The target is a lipocalin-like domain-containing protein from Cytophagales.

Target sequence: MILGLIATGCKDKVKPVSERIAKAWTAESVKHGATVVYTRGGSGNIEAAYSGFRLTLTNSNGTKTATLVDVDGKTFTGNWDLEGDTKLVLSNLTPPPTGSGGKIEFTISGLEDAKVVLTRITASPKTGGTINEYTLTNP

Starting nanobody, numbered sequentially along the chain: QLQLVESGGGLVQAGGSLRLSCTASGSIYVMGWFRQGPGKEREFVASIRRSRGRPNYVDSVKGRFTISRDNAKNTLYLQMNSLKSEDTAVYYCAATESYEKGQLAHWGKGTRVTVSS

Co-folded model of the target and the binder:
């Protein structure tokens, strides 16, 4: 008879990134390059329209869908996937965002249950060629 | 110092329309409208840049409000249609000449809009 020593594995409380990131995200703050252009609750944000920013990542039985509502209010739908748990790739975005070929890539940092930092890997033509950093929350 | 003067506020019944104006004393890069309802924090309504780009709107006003600008007159407009009681607020014009600090540096004193049911 084996006496049950229950070993708590170091990963039994840590879910995969693909599960943890699959949420509806809204903007807490946004940088265009080095400039903070939006902070939630700020009264004078130069890019105040980020109050409507939404990135919704869904994982339903392995089907990974993305909906992006960008700063200009345009909505893009497509798919998402991860590369190495540190890179988020949006693909097949329809309509394709300007200059993107339907693809936007981010470095993932600071992932928590209710927060993530996404940094664009490529410059954003919509924002004048800046590398954008999005600090996002759920809710 | 850049000065912004709003006008066009007033009392209107629900379903009605108003047009707000904001005149700037000088050249503007970004302009926008904000509002503060009774007991609420100031919120973004709409913005427009001097040159390219689409106007931006908060979701609650899309399809009802239209922002526009006349650069020759340094004037920003907000056409407000299908007004609702929740649109009751003091409306502020805000603007900046430069992007550098990430903030709208100049604010008008506001114009009051009251929507009665």
């Amino acid at each position: 008879m084996i006496l049950g020593l229950i070993a708590t594995g170091c990963k039994d409380k840590v879910k995969p990134v693909s599960e943890r990131i699959a949420k509806a995200w809204t903007a807490e703050s946004v940088k265009h390059g080095a400039t903070v252009v939006y902070t939630r609750g700020g009264s004078g944000n130069i890019e105040a329209a980020y109050s409507g920013f939404r990135l919704t990542l869904t994982n339903s039985n392995g089907t990974k869908t993305a909906t992006l509502v960008d700063v200009d209010g345009k909505t893009f739908t497509g798919n998402w996937d991860l590369e190495g748990d540190t890179k988020l790739v949006l693909s097949n975005l329809t309509p394709p965002p300007t200059g993107s070929g339907g693809k936007i890539e981010f470095t993932i940092s600071g992932l928590e249950d209710a927060k993530v930092v996404l940094t664009r890997i490529t410059a954003s033509p919509k924002t004048g060629g800046t590398i954008n950093e999005y600090t996002l929350t759920n809710p | 110092q850049l000065q912004l003067v709003e006008s066009g506020g007033g009392l209107v019944q629900a379903g009605g329309s108003l047009r707000l104006s904001c005149t700037a004393s000088g050249s503007i890069y970004v302009m926008g409208w904000f509002r503060q309802g009774p007991g609420k924090e100031r919120e973004f309504v709409a913005s427009i840049r001097r040159s390219r780009g689409r106007p931006n709107y908060v979701d609650s006003v899309k399809g009802r409000f239209t922002i526009s600008r006349d650069n020759a007159k340094n004037t920003l407009y907000l056409q407000m249609n299908s007004l609702k009681s929740e649109d009751t607020a003091v409306y502020y014009c805000a603007a900046t000449e430069s992007y550098e600090k990430g903030q709208l540096a100049h604010w008008g004193k506001g114009t009051r809009v009251t929507v009665s049911s």

All structures and effects reported here come from computational prediction, not from measurement.

## Trial 1: S98T/G102I

S98T/G102I alters the binder's third complementarity-determining region (CDR3), where Ser98 grazes the target's loop residue Ile46 and Gly102 forms a main-chain hydrogen bond with it. The variant's predicted affinity for the target decreases sharply, and the starting sequence remains the working design. No reliable complex emerges. The branched side chains may disturb the backbone pairing, but their effects cannot be separated.

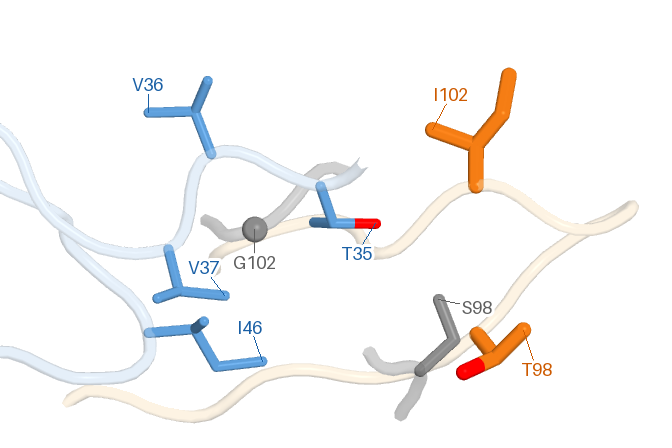
G102I and S98T are overlaid on the earlier pose, with old side chains gray, new ones orange, and target residues Thr35, Val36, Val37 and Ile46 blue. Throughout, dashed lines are the polar contacts of just the one model drawn; a bond that most other predictions lack is treated as absent in the text.

## Trial 2: L104V

L104V shortens a CDR3 residue that rests against target Ile46 and hydrogen-bonds, backbone to backbone, with target Gly44. The mutation leads to a large loss of predicted affinity and is set aside. The binder can no longer be placed with confidence. Valine is still hydrophobic, so leucine's reach, or its lack of branching next to the backbone, probably matters.

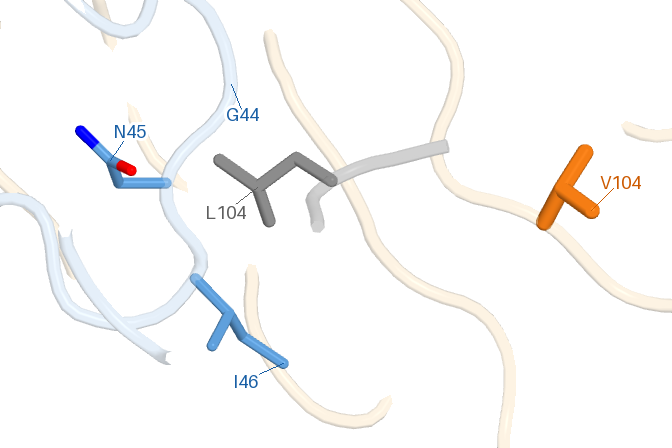
L104V is superimposed on the earlier pose beside target Gly44, Asn45 and Ile46.

## Trial 3: Q103T

Q103T replaces a CDR3 glutamine that only brushes target Gly44, Asn45 and Ile46. It is expected to weaken the complex greatly and is not kept. No dependable pose is found, which such light contacts do not explain. Threonine may distort the binder's backbone between Gly102 and Leu104, both of which bond to the target.

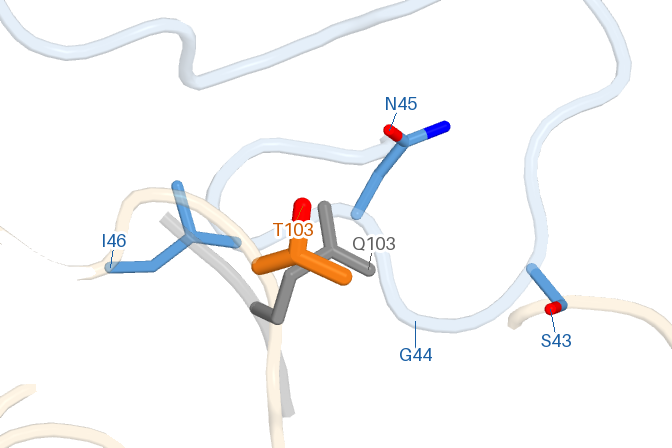
Q103T is shown with target Ser43, Gly44, Asn45 and Ile46.

## Trial 4: K101H

K101H exchanges a flexible CDR3 lysine, in marginal contact with target Thr35 and Val36, for a shorter, ring-bearing residue. With it in place, the binder is predicted to fall far short of the working design, so lysine stays. The variant has no trustworthy pose. The cause may lie in loop shape or charge, since the contacts offer little explanation.

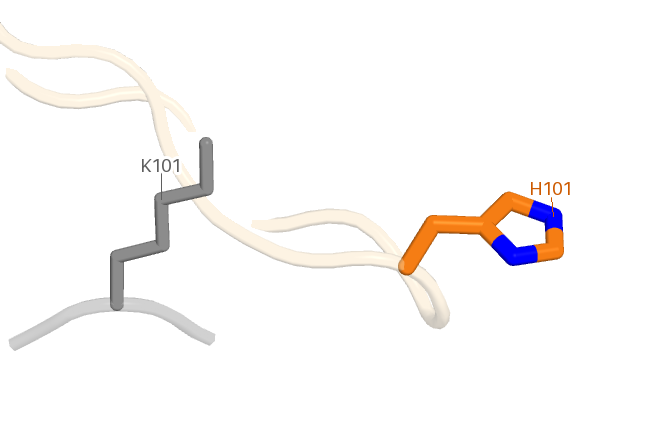
K101H is overlaid on the earlier pose, with no target residue close enough to draw.

## Trial 5: R50I/P55I

R50I/P55I changes two residues in the binder's CDR2 region, neither in steady contact with the target. The variant's predicted affinity increases, and it becomes the working design. Neither isoleucine engages the target, but binder Arg54 loses an unfavorable approach to target Lys74 and gains a salt bridge with target Glu47. Trading repulsion for attraction plausibly explains the gain, although neither mutation can be credited alone.

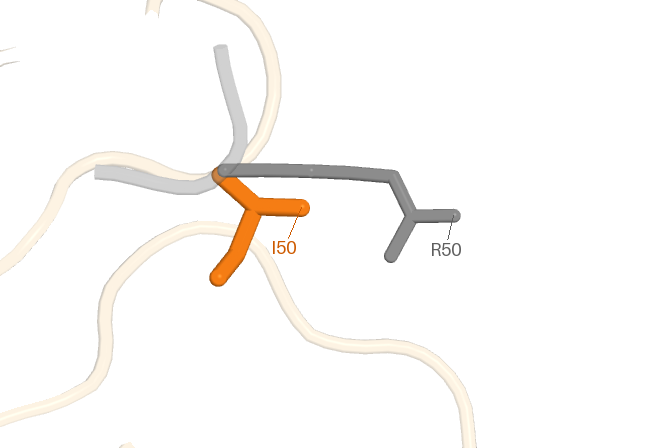
R50I is shown with no target residue within drawing range.

## Trial 6: G102L

G102L adds a large hydrophobic side chain where the binder's glycine pairs with the backbone of target Ile46. The result is a steep loss of predicted affinity, and the working design keeps glycine. No convincing complex is obtained, suggesting that CDR3 in this sequence does not readily accommodate leucine.

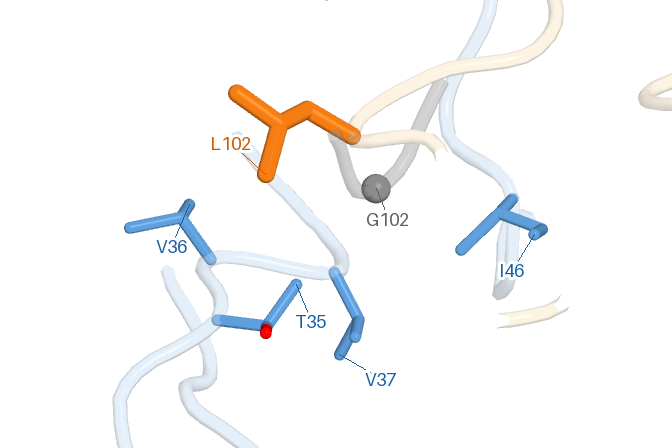
G102L is laid over the earlier pose near target Thr35, Val36, Val37 and Ile46.

## Trial 7: Y29D

Y29D replaces a CDR1 tyrosine lying against target Ile46 with a small acidic residue. The mutation is expected to strengthen the complex and joins R50I/P55I in the working design.

Asp29 makes no steady target contact. Elsewhere, binder Lys62 gains a hydrogen bond to the backbone of target Asp72, and binder Tyr99 settles against target Glu47. The salt bridge from binder Arg49 to Glu47 disappears, as does the contact of binder Trp107 with target Gly44. The benefit therefore seems indirect, perhaps a small reseating of the binder once the ring is gone.

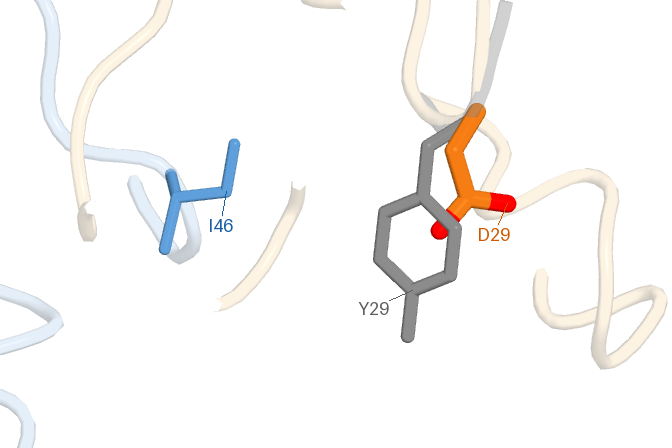
Y29D is shown with target Ile46.

## Trial 8: R54K

R54K keeps the positive charge of the binder residue that forms a salt bridge with target Glu47. With lysine in place, the binder is predicted roughly to match the working design, which retains arginine. Lys54 only skims target Glu47, Val71 and Lys126. The salt bridge thus appears dispensable here, which cautions against crediting it alone for the gain in trial 5.

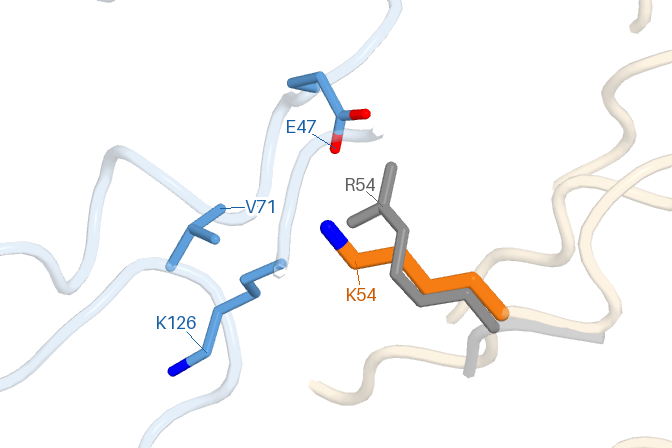
R54K appears with target Glu47, Val71 and Lys126.

## Trial 9: N56R/Y99L

N56R/Y99L alters two separate sites. Binder Asn56, just beyond CDR2, touches Ala49 in a target helix. Tyr99, in CDR3, hydrogen-bonds to target His32 and Glu47 and lies against Val37, Ile46 and Glu47. The variant's predicted affinity decreases greatly, and both mutations are dropped. Its placement on the target is unresolved. Losing the tyrosine's ring and hydroxyl is a likely cause, though the bulky arginine may contribute.

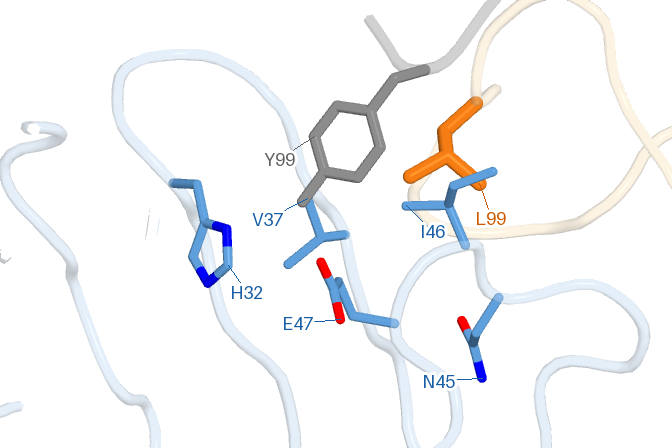
Y99L is overlaid on the earlier pose among target His32, Val37, Asn45, Ile46 and Glu47.

## Trial 10: E100S

E100S removes a negative charge from CDR3, at a residue linked to target Thr35 by a backbone hydrogen bond. The outcome is near parity in predicted affinity, and the working design is unchanged. Ser100 retains only a glancing contact with Thr35, so neither the charge nor that bond seems essential.

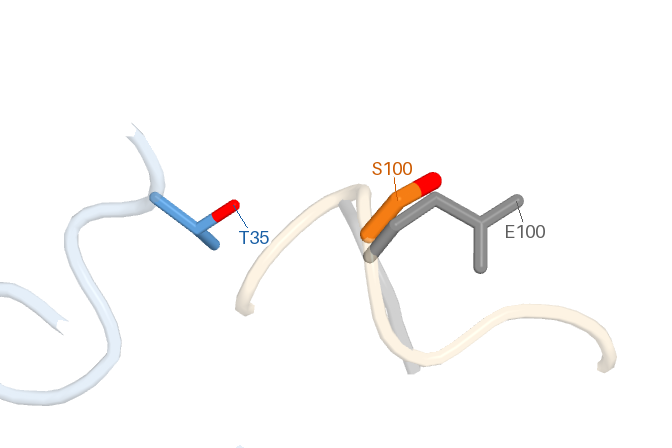
E100S is shown beside target Thr35.

## Trial 11: G102V

G102V puts a small branched side chain on the binder residue that pairs with the backbone of target Ile46. It is expected to leave the strength of the complex about the same and is not adopted. Val102 keeps the hydrogen bond and nestles against target Thr35 and Ile46. Binder Asn56 reaches target Asp72, while binder Tyr99 parts from target Val37. These changes may cancel, and glycine is evidently not obligatory in this background.

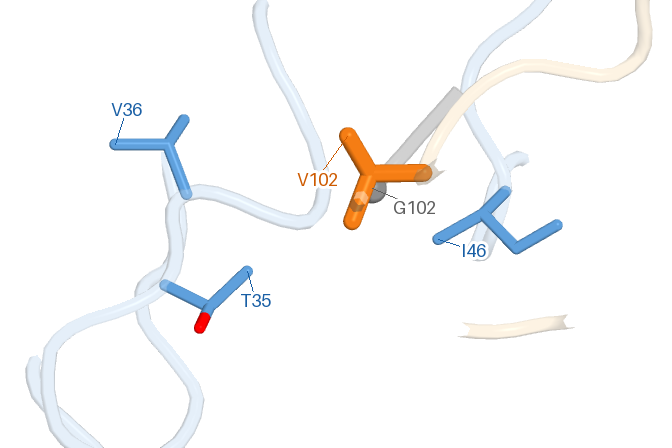
G102V appears with target Thr35, Val36 and Ile46.

## Trial 12: G102D

G102D places a carboxylate at the same binder position, opposite target Ile46. With aspartate there, the binder is predicted to underperform the working design by a wide margin, and the mutation is discarded. No reliable pose results. A charge is probably costly to bury between target Thr35 and Ile46, where valine is tolerated.

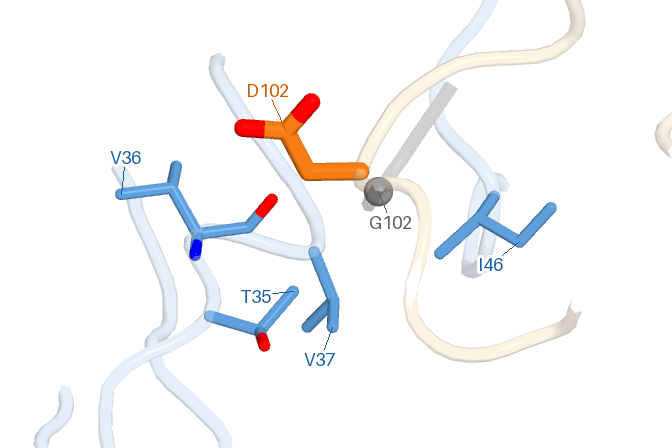
G102D is superimposed on the earlier pose near target Thr35, Val36, Val37 and Ile46.

## Trial 13: Y99N

Y99N substitutes a short amide for the binder tyrosine that contacts target His32, Val37, Ile46 and Glu47. The variant's predicted affinity falls steeply, so tyrosine stays. The binder adopts a different pose, in which Asn99 has no consistent partner on the target. Asparagine can form hydrogen bonds, but presumably lacks the reach and packing surface to hold the original arrangement.

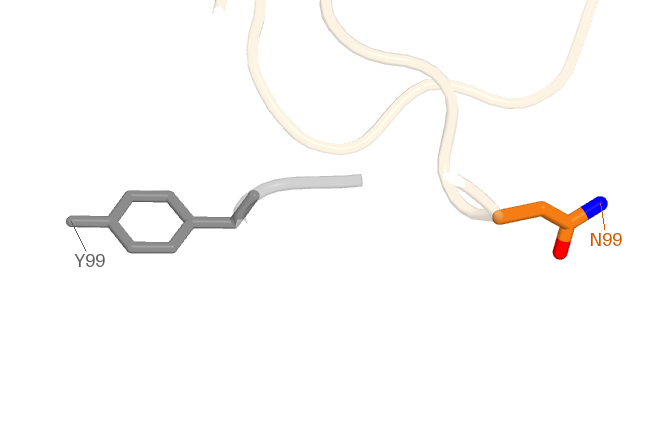
Y99N is shown with the old binder laid onto the new pose and no target residue near enough to draw.

## Trial 14: Y99K

Y99K puts a long, positively charged side chain in place of the same tyrosine, beside target Ile46 and Glu47. This brings a loss of predicted affinity, less severe than with asparagine, and the mutation is not kept. The pose again changes, and Lys99 forms no lasting contact, even with Glu47. Length and complementary charge apparently cannot stand in for the aromatic side chain.

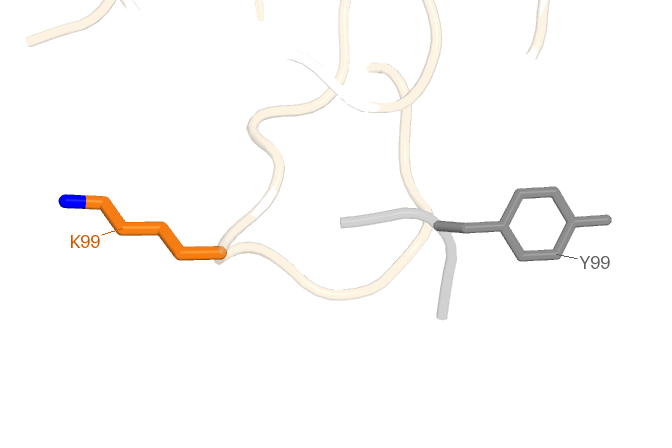
Y99K is shown with the old binder overlaid on the new pose and no target residue in drawing range.

## Trial 15: Y99F/L104V

Y99F/L104V removes the hydroxyl from binder Tyr99, a hydrogen-bond partner of target His32 and Glu47, and shortens binder Leu104, which lies on target Gly44 and Ile46. The pair is expected to weaken the complex severely and is rejected. The binder cannot be placed reliably. Because L104V alone has a similar effect in trial 2, this result does not show whether the hydroxyl is needed.

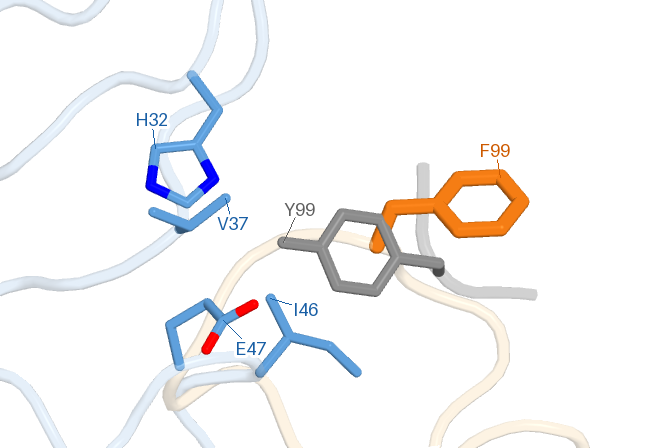
Y99F is laid over the earlier pose with target His32, Val37, Ile46 and Glu47.

## Trial 16: G102L

G102L again replaces the binder glycine bonded to the backbone of target Ile46. With leucine in place, the binder is predicted to outbind the working design, and the mutation is carried forward.

Leu102 preserves the hydrogen bond and leans on Thr35 in a target strand. Binder Asn56 now touches target Asp72, and binder Asp59 forms a salt bridge with the target's Arg54 and meets its Val69. In exchange, binder Lys62 loses its bond to target Asp72, and binder Tyr99 leaves target His32 and Val37.

This variant differs from that of trial 6 only by Y29D, so the effect of leucine depends on binder position 29. Removing the tyrosine near Ile46 may give CDR3 room to seat the larger side chain.

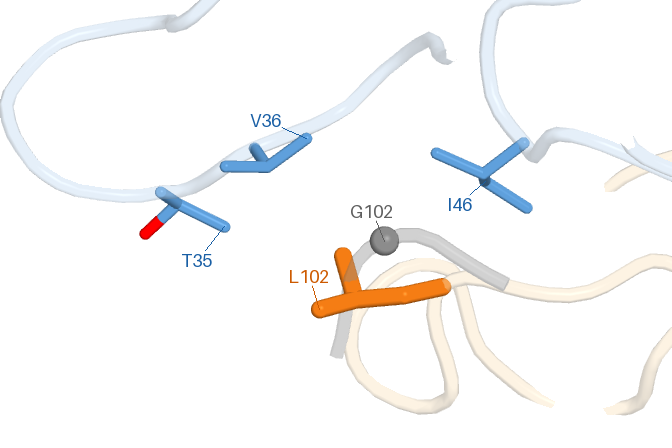
G102L appears with target Thr35, Val36 and Ile46.

## Trial 17: V30E

V30E introduces a charge at the end of CDR1, where the binder's valine sits against target Ile46. The variant's predicted affinity decreases sharply, and valine is retained. No credible pose is found, probably because glutamate removes a hydrophobic contact and brings a carboxylate up against a nonpolar side chain.

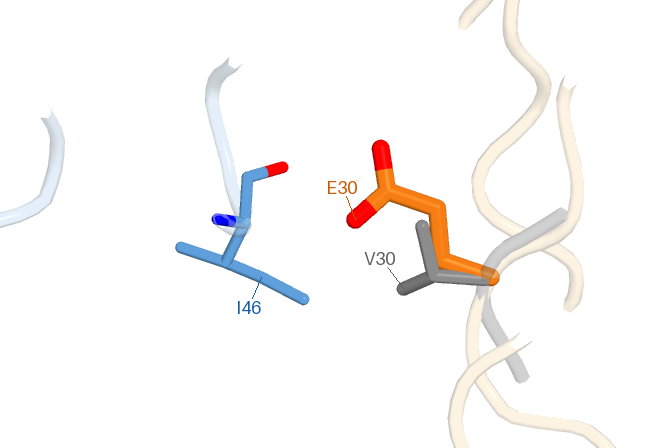
V30E is overlaid on the earlier pose beside target Ile46.

## What the predictions favor

The best design of the series carries Y29D/R50I/P55I/G102L. Its interface is modelled with confidence, and its predicted binding is far better than that of the starting nanobody.

Final sequence: QLQLVESGGGLVQAGGSLRLSCTASGSIDVMGWFRQGPGKEREFVASIRISRGRINYVDSVKGRFTISRDNAKNTLYLQMNSLKSEDTAVYYCAATESYEKLQLAHWGKGTRVTVSS

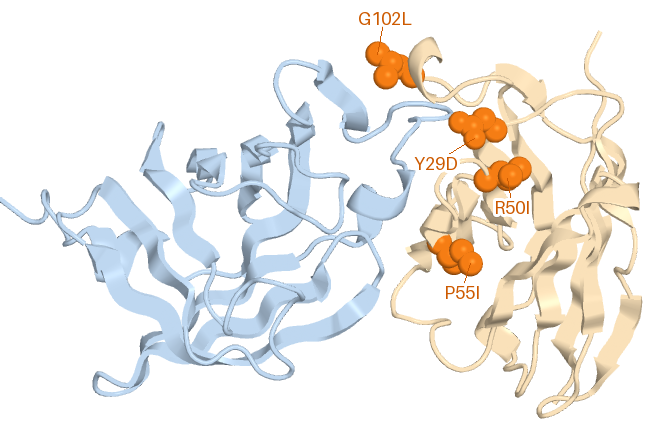
The final complex is shown with the target pale blue, the binder pale orange, and side chains that differ from the start as orange spheres.

The predictions favor a binder that grips the target loop from Gly44 to Glu47. Binder residues 102 and 104 pair with its backbone, while Val30 and Tyr99 offer nonpolar surface to target Ile46, and Tyr99 also hydrogen-bonds to target Glu47. Among the residues tried, the binder does best with valine at 30, tyrosine at 99 and leucine at 104. Leucine is also preferred at 102, against target Thr35, but only once Tyr29 has become aspartate.

Around this core, binder Phe34, Phe44 and Asn56 cover the target's helical Ala48 and Ala49, and binder Asp59 pairs with target Arg54, although no trial isolates these contacts. The binder's own position 54 accepts arginine or lysine, and its position 100 accepts glutamate or serine. Its isoleucines at 50 and 55, tested only together, seem to help indirectly.

The binder changes to avoid, on these predictions, are acidic residues at 30 or 102, asparagine or lysine at 99, and valine at 104. Histidine at 101 and threonine at 103 are also strongly disfavored, so a light contact with the target does not make a CDR3 position free to vary.